A long, largely hydrophobic surface, interrupted by polar groups and edged with charges, requires a binder to bury nonpolar side chains without stranding those that need water or a hydrogen bond. Such a site lay along the helices of the target, the NTP pyrophosphohydrolase MazG putative catalytic core domain-containing protein from Blautia. All structures and binding outcomes here were computed, and none was measured experimentally.

Target sequence: METWKNRDMIYDVVIGAVEEGNANPEVKTVFGEDSLCEKLYEKIYQTKEKLSQRLGKEGEEDADIEKIINNMFDICRIVGNKMYEYGKMDTSK

Starting minibinder, with 66 residues and two helices: DEEIIEQFMESMEDFEEALEEVEEEGDPEAFLIILIALWFLFIMMMAFLGYQFGKEEEEEEEEEEN

A model of the two together, with the target as the first chain:
């Protein structure tokens, strides 16, 4: 449980809860102001909202769409955490 | 790495244009396709950034130990 704290920060960094990058300038470009990550996250959310409207879910959340979005972001979190581990392992060899 | 980041930015711009066109004519299926494509792009970006962040953290640890 507690071993995942630093790994979970990867997702938070990607979705725009980012402290400014102090590692790689290339990473900072992606995480910086108006970052690609934040824009992409917002576009996904906006597109989900528009899909719900087109399906006639006016004024109400679509439980199925919400579940899909939650699962999609959970998968993203797992992938980011796993690749973080791989990046450390490949470098330490 | 710079080239990959630039490709992500260009893909994002392409999706913005596609979304604007779909918004005007808007079949639900078109929005679903765009949503899936955006998610795929996002998960690829997550994988790339996770890997790079792990490399940066390990490289800094090794330098401090030397």
């Amino acid at each position: 449980m507690e071993t995942w704290k630093n790994r979970d920060m990867i997702y938070d960094v990607v979705i725009g809860a980012v402290e400014e990058g102090n590692a790689n300038p290339e990473v900072k470009t992606v995480f910086g102001e108006d970052s690609l990550c934040e824009k992409l996250y917002e576009k996904i959310y906006q597109t989900k909202e528009k899909l719900s409207q087109r399906l006639g879910k006016e004024g109400e959340e679509d439980a199925d769409i919400e579940k899909i979005i939650n699962n999609m972001f959970d998968i993203c979190r797992i992938v980011g955490n796993k690749m973080y581990e791989y990046g450390k392992m490949d470098t330490s060899k | 790495d710079e080239e990959i980041i630039e490709q992500f930015m260009e893909s994002m711009e392409d999706f913005e244009e596609a979304l604007e066109e779909v918004e005007e004519e808007g079949d639900p299926e078109a929005f679903l396709i765009i949503l899936i494509a955006l998610w795929f792009l996002f998960i690829m970006m997550m994988a790339f950034l996770g890997y790079q962040f792990g490399k940066e953290e390990e490289e800094e640890e090794e330098e401090e130990e030397n």

Each step altered the incumbent, the best binder so far, and its changes were carried forward only where stated.

## Step 1

The binder was altered by Leu38Gln, Phe53Thr and Glu58Gln, all in its second helix. Leu38 had touched target Leu40, Lys43 and Ile44, and Phe53 target Ile10 and Tyr84. The predicted grip tightened, and all three changes were kept.

Gln38 still met target Leu40 and Ile44 and added a hydrogen bond to Thr47, suggesting that an amide suited this partly polar patch. Thr53 lay against target Val14 and Tyr84, while Gln58 kept its predecessor's contacts. No single change could be credited.

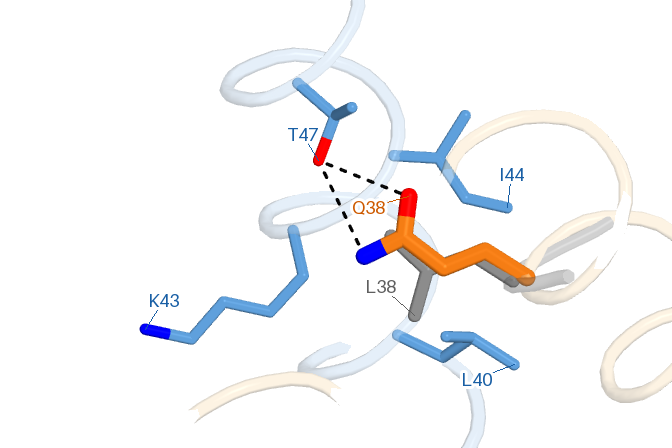
Leu38Gln is shown with the old side chain gray, the new one orange, and target Leu40, Lys43, Ile44 and Thr47 blue. Dashes in these pictures mark polar contacts in a single prediction; only those that persist from model to model count as bonds in the text.

## Step 2

Phe31Met, Met46Arg and Ala47Ile replaced residues lying, respectively, against target Lys50, Leu51 and Arg54; Ile10, Val13 and Cys76; and Met83. Relative to the incumbent, the variant was predicted to bind worse.

Ile47 added target Val79, but Met31 lost target Arg54, and Arg46 met only target Ile15. Placing a charge in nonpolar surroundings was a likely cost.

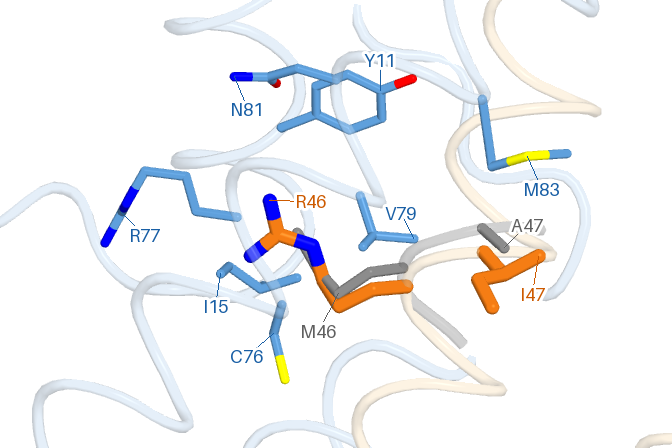
Met46Arg and Ala47Ile are shown near target Ile15, Cys76, Val79 and Met83.

## Step 3

Phe8Gln and Tyr51Ile accompanied the peripheral Glu62Lys. Phe8 had covered target Val30 and Leu36, while Tyr51 had contacted target Met83, Tyr86 and Gly87 and hydrogen-bonded to Asp90. With these changes, the modelled hold loosened.

Gln8 only grazed the target, and Ile51 retained just target Met83. The loss of two rings and a hydrogen bond plausibly contributed.

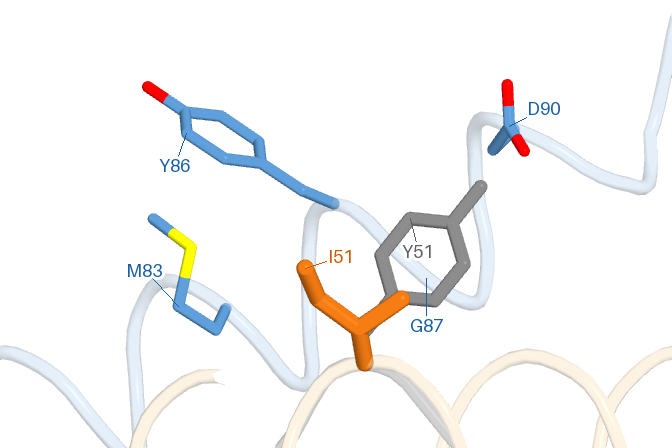
Tyr51Ile is shown with target Met83, Tyr86, Gly87 and Asp90.

## Step 4

Glu2Arg, Pro28Tyr and Gly54Trp were combined. Pro28 had rested on target Arg54 and Leu55, Glu2 had skimmed target Glu26, and Gly54 had lain near target Tyr84, Gly87 and Lys88. The variant was predicted to be far less able to bind.

The binder could not be placed reliably, so contacts offered no explanation. Tryptophan may have been too bulky where glycine had allowed a close approach.

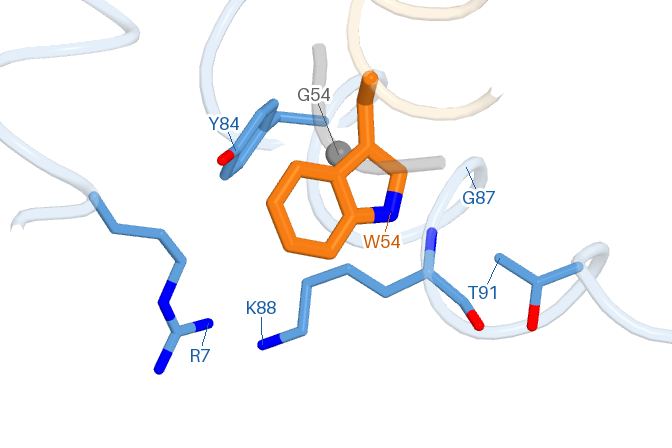
Gly54Trp is shown with target Tyr84, Gly87 and Lys88.

## Step 5

Gln38Trp and Tyr51His replaced the hydrogen-bond partners of target Thr47 and Asp90, and Leu49Met altered a residue among target Val14, Val27, Val30 and Phe31. Together they were expected to lower affinity greatly.

No dependable model of the complex emerged. Crowding at binder position 38 and a shorter reach at 51 were possible causes.

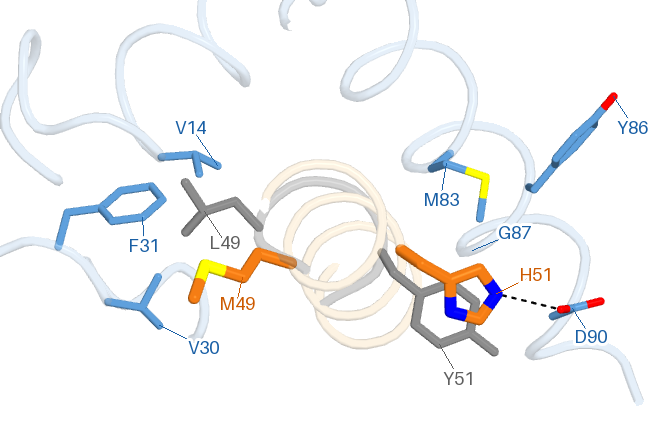
Tyr51His and Leu49Met are shown with target Val30, Phe31, Met83 and Asp90.

## Step 6

Ile5Glu changed a residue resting on target Glu26, while Leu19Arg and Glu62Val changed residues that brushed target Thr47 and the target's C-terminus, respectively. In the prediction, this variant engaged less strongly than the incumbent.

Arg19 hydrogen-bonded to target Gln46, Thr47 and the Lys43 backbone, Glu5 shifted to target Leu36, and Val62 made no lasting contact. The new bonds may not have repaid the cost of drawing a charge out of water.

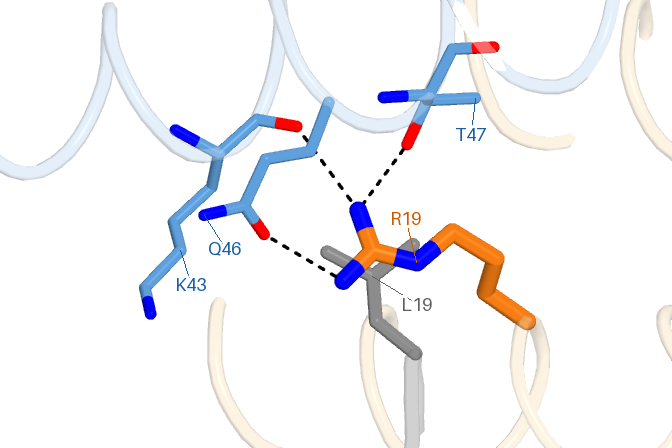
Leu19Arg is shown with target Lys43, Gln46 and Thr47.

## Step 7

The binder received Met45Ile, Met46Tyr and Glu56Asp. Met45 had spanned target Val30, Leu36, Cys37 and Leu40, Met46 had reached target Ile10, Val13 and Cys76, and Glu56 had hydrogen-bonded to target Asn24. The computed grip loosened.

Asp56 preserved that bond, but Ile45 kept only target Leu36 and Cys37, and Tyr46 only target Cys76. Branched or rigid replacements perhaps followed this surface less closely than the methionine pair.

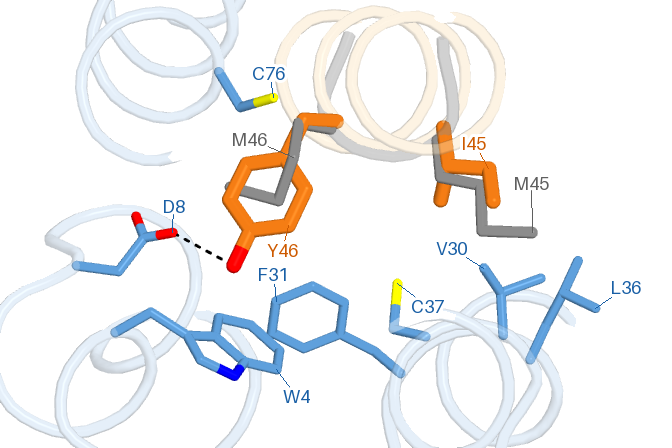
Met46Tyr and Met45Ile are shown with target Val30, Leu36, Cys37 and Cys76.

## Step 8

Phe8Ser, Gln52Asn and Glu59Gly shortened three side chains. Phe8 had met target Val30 and Leu36, Gln52 had grazed the region around target Glu26, and Glu59 had touched target Thr91. Predicted binding was worse than the incumbent's.

Ser8 lost target Val30, Asn52 had no stable partner, and Gly59 scarcely reached the target. Reduced packing and glycine's poor helix propensity were both plausible causes.

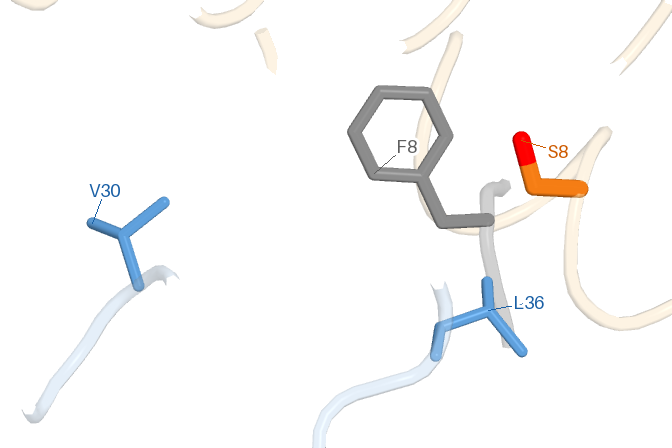
Phe8Ser is shown with target Val30 and Leu36.

## Step 9

Leu41Met and Glu59Pro replaced residues seated on target Leu40 and Thr91, respectively. With this pair, the binder's predicted hold weakened.

Both contacts became marginal. Proline, which lacks a backbone amide hydrogen, may also have disturbed the end of the second helix.

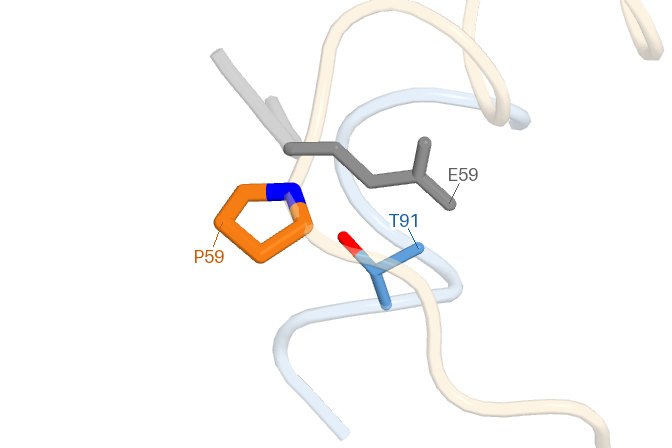
Glu59Pro is shown with target Thr91.

## Step 10

Leu19Met and Tyr51Thr, beside target Thr47 and Asp90, accompanied Phe42Trp. Phe42 had filled a pocket formed by target Ile10, Cys37, Leu40, Tyr41, Ile44, Phe73 and Cys76. The changes were predicted to leave the binder much less able to bind.

Its placement was too uncertain to assign contacts. Tryptophan may have overfilled the pocket, although removing binder Tyr51 could also have been costly.

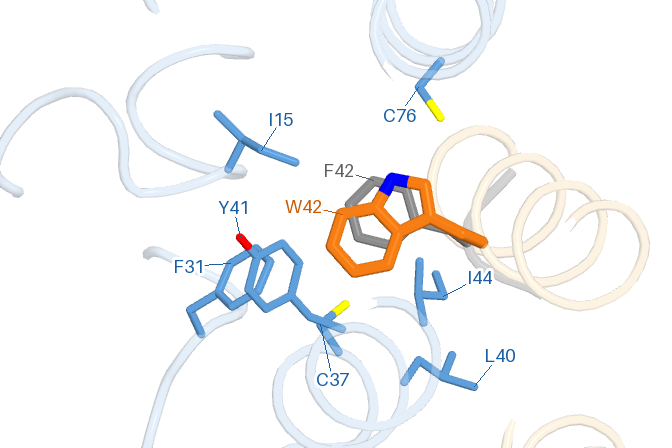
Phe42Trp is shown with target Cys37, Leu40, Tyr41, Ile44 and Cys76.

## Step 11

Phe42Ile altered the same pocket residue, alongside Leu35Lys and the peripheral Glu62Asp. Leu35 had nestled against target Ile44, Thr47 and Ile69. These changes were expected to reduce affinity sharply.

Again no reliable bound arrangement was found. A buried lysine charge, or a poor fit of β-branched isoleucine, could have been responsible.

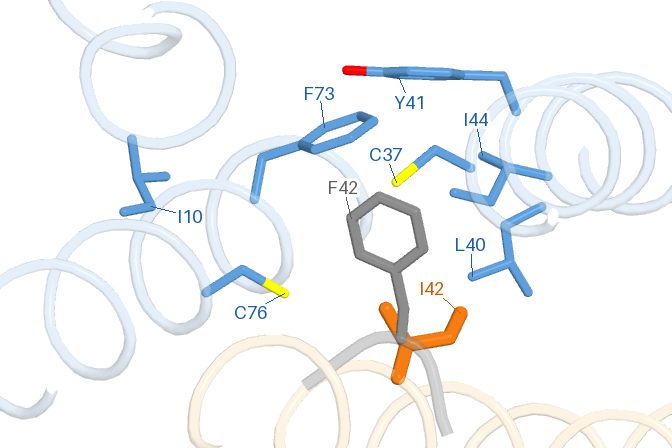
Phe42Ile is shown with target Leu40, Tyr41, Ile44, Phe73 and Cys76.

## Step 12

Asp1Ser, Trp39Leu and Met45Leu came next. Asp1 had grazed target Glu26, and Met45 had covered the patch around target Leu36. Trp39 had touched target Met72 and Ile75, hydrogen-bonding to the former's backbone. As modelled, the variant engaged about as strongly as the incumbent, which was retained.

Leu39 lost the bond but met target Ile44, Ile69 and Met72, Leu45 lost target Leu40, and Ser1 hydrogen-bonded to target Glu26. Gains and losses apparently balanced.

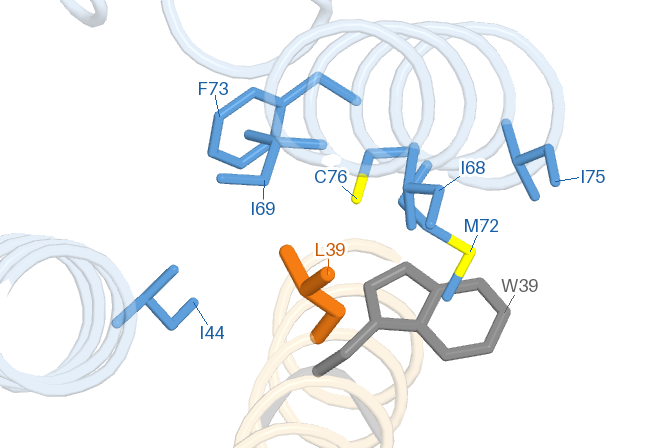
Trp39Leu is shown with target Ile44, Ile69, Met72 and Ile75.

## Step 13

The binder was altered by Glu2Asp, near target Glu26, and Leu49Ala, where leucine had contacted target Val14, Val27, Val30 and Phe31. Its predicted grip tightened, and the variant became the incumbent.

Ala49 touched only target Phe31. Asp2 formed a backbone hydrogen bond with target Glu26, despite their like charges. Binder Phe42 and Met46 gained target Trp4 and Phe31, respectively, so the smaller side chain may have let its neighbours settle better.

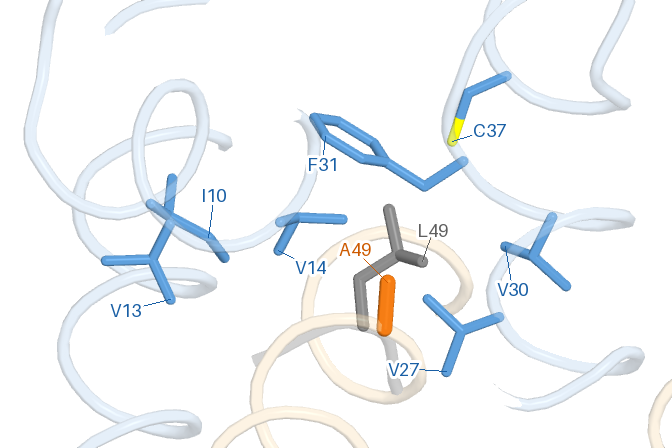
Leu49Ala is shown with target Val14, Val27, Val30 and Phe31.

## Step 14

Leu19Glu and Met46Phe were paired. In the incumbent, Leu19 rested on target Thr47, and Met46 on target Phe31 and Cys76. The variant was predicted to bind worse.

Yet Glu19 gained a hydrogen bond to target Thr47 and a salt bridge to Lys50, while Phe46 added target Trp4, Tyr11 and Cys37. These contacts did not explain the decline, which might have reflected desolvation or strain.

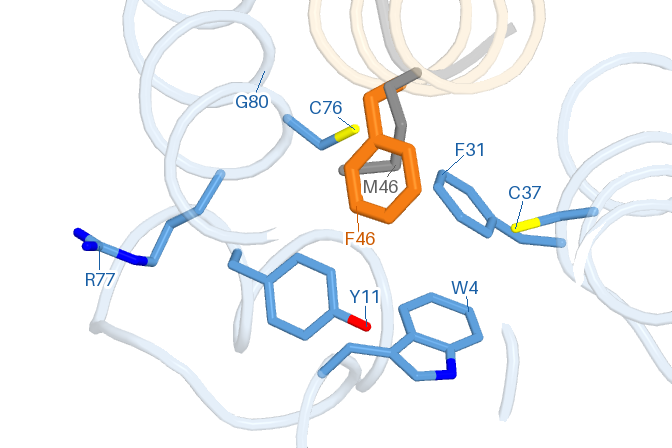
Met46Phe is shown with target Trp4, Tyr11, Phe31, Cys37 and Cys76.

## Step 15

Ile43Met, Phe48Lys and Tyr51Lys replaced residues lying, respectively, on target Cys76 and Val79; Glu26 and Val30; and the patch from Met83 to Asp90. With these changes, the computed hold loosened greatly.

Met43 kept the same partners, but Lys48 had no steady contact, and Lys51 retained only target Met83. Lysine seemed a poor substitute for aromatic packing, even near acidic target residues.

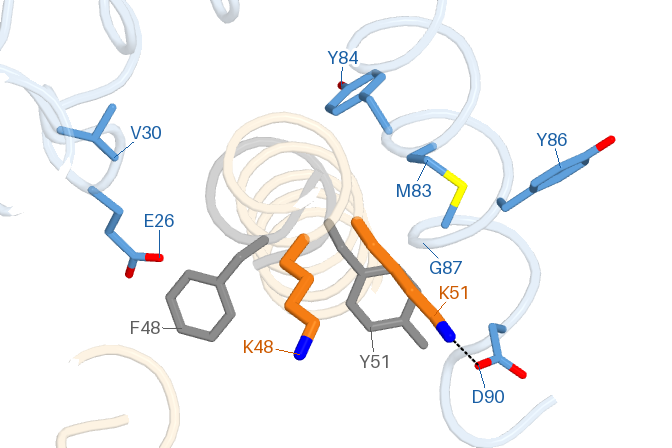
Tyr51Lys and Phe48Lys are shown with target Glu26, Val30, Met83 and Asp90.

## Step 16

Thr53Trp, Gln58Trp and Glu60Leu were introduced. Thr53 had touched target Val14 and Tyr84, Gln58 target Lys88, Thr91 and Ser92, and Glu60, faintly, target Asn22. The variant was predicted to be less able to bind.

Trp53 exchanged target Val14 for Val27, Trp58 found no new partners, and Leu60 made no persistent contact. The added hydrophobic bulk probably found little extra surface to cover.

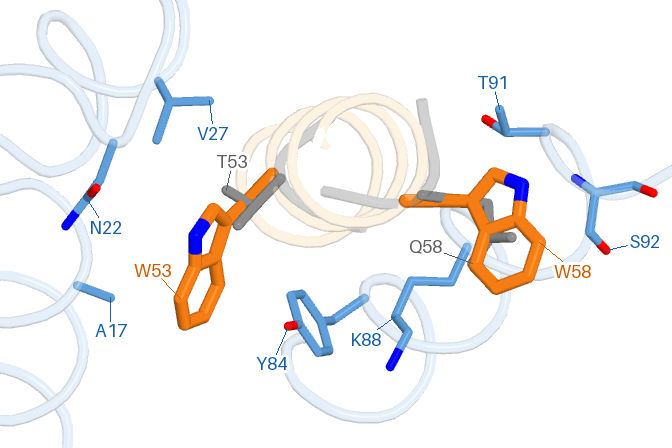
Thr53Trp and Gln58Trp are shown with target Val27, Tyr84, Lys88, Thr91 and Ser92.

## Step 17

Asp1Ser and Asp2Gln removed two negative charges near target Glu26, while Phe42Met replaced the ring in the pocket around target Leu40 and Cys76. The changes were expected to raise affinity and were carried forward.

Gln2 preserved the backbone hydrogen bond. Met42 contacted target Cys37, Leu40, Tyr41, Ile44 and Cys76, giving up Trp4 and Phe73. Relief of repulsion, a more adaptable fit in the pocket, or both could have helped.

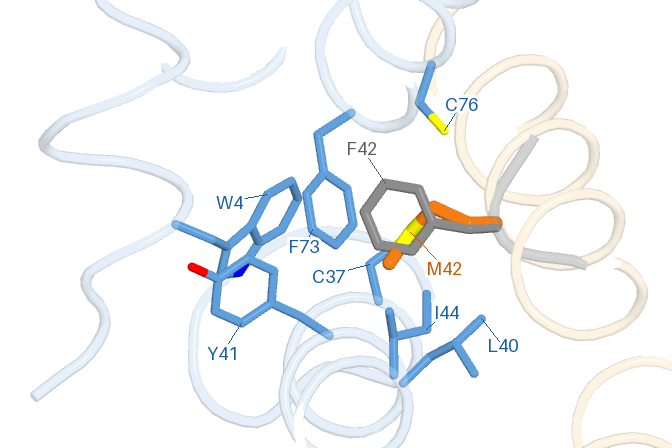
Phe42Met is shown with target Cys37, Leu40, Tyr41, Ile44 and Cys76.

## Step 18

Phe31Leu, Trp39Leu and Ala49Leu changed residues facing, respectively, target Lys50, Leu51 and Arg54; Met72 and Ile75; and Phe31. The modelled variant engaged less strongly than the incumbent.

Binder Leu31 and Leu49 kept those partners, while Leu39 exchanged target Ile75 for Ile44 and lost the hydrogen bond to Met72. Because Trp39Leu had been tolerated in step 12, the other changes or their combination were likelier causes.

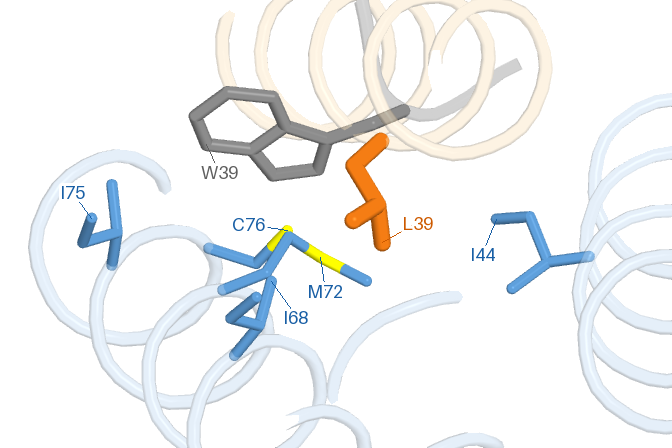
Trp39Leu is shown with target Ile44, Met72 and Ile75.

## Step 19

Glu23Trp, Gln38Arg and Lys55Arg were combined. Glu23 had formed a salt bridge with target Lys50 and a backbone hydrogen bond with Arg54. Gln38 had met target Leu40, Ile44 and Thr47, and Lys55 had only skimmed the target. Relative to the incumbent, predicted binding was far worse.

Trp23 lost both polar interactions, Arg38 kept a hydrogen bond to target Thr47 but left Leu40, and Arg55 touched target Gly87. Removing an acid and adding a base beside target Lys43 and Lys50 was probably unfavorable.

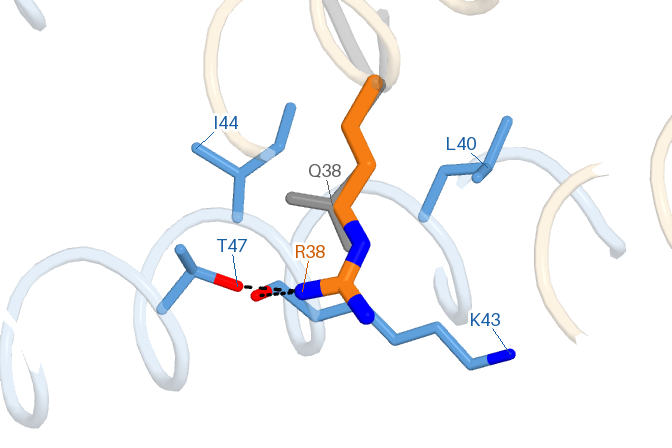
Gln38Arg is shown with target Leu40, Lys43, Ile44 and Thr47.

## The resulting design

The best design arose in step 17 and was predicted to bind far better than the start, with a confidently modelled interface. It carried Asp1Ser, Glu2Gln, Leu38Gln, Phe42Met, Leu49Ala, Phe53Thr and Glu58Gln.

Final sequence: SQEIIEQFMESMEDFEEALEEVEEEGDPEAFLIILIAQWFLMIMMMAFAGYQTGKEEQEEEEEEEN

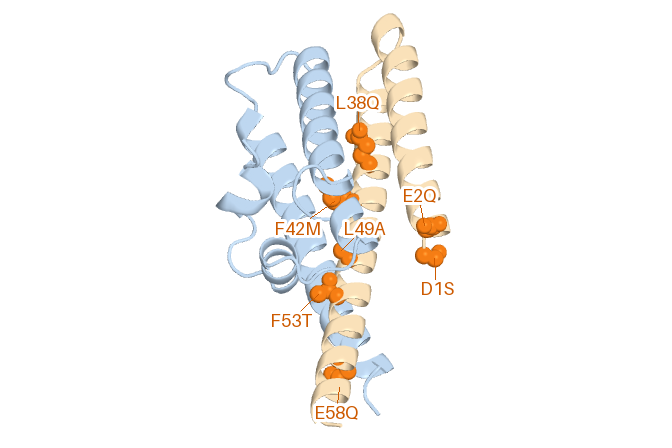
The final complex is shown with the target pale blue, the binder pale orange, and side chains differing from the start as orange spheres.

Because changes always came in groups, preferences at single positions remained inferences. The predictions favored a nonpolar face on the binder's second helix, with Leu35, flexible methionines at 42, 45 and 46, a small residue at 49, and aromatics at 31, 48 and 51. Tyr51 combined packing with a hydrogen bond to target Asp90, and every variant lacking it fared worse. Trp39 and Met45 tolerated leucine in one combination.

Around this core, the predictions favored binder Phe8 against target Val30, Gln38 against target Thr47, Glu23 against target Lys50, and neutral N-terminal side chains near target Glu26. They disfavored charges on the nonpolar face, tryptophan at binder positions 38, 42 or 54, larger residues at 46, and helix breakers at 59. On this target, matching local size and polarity appeared to matter more than adding contacts.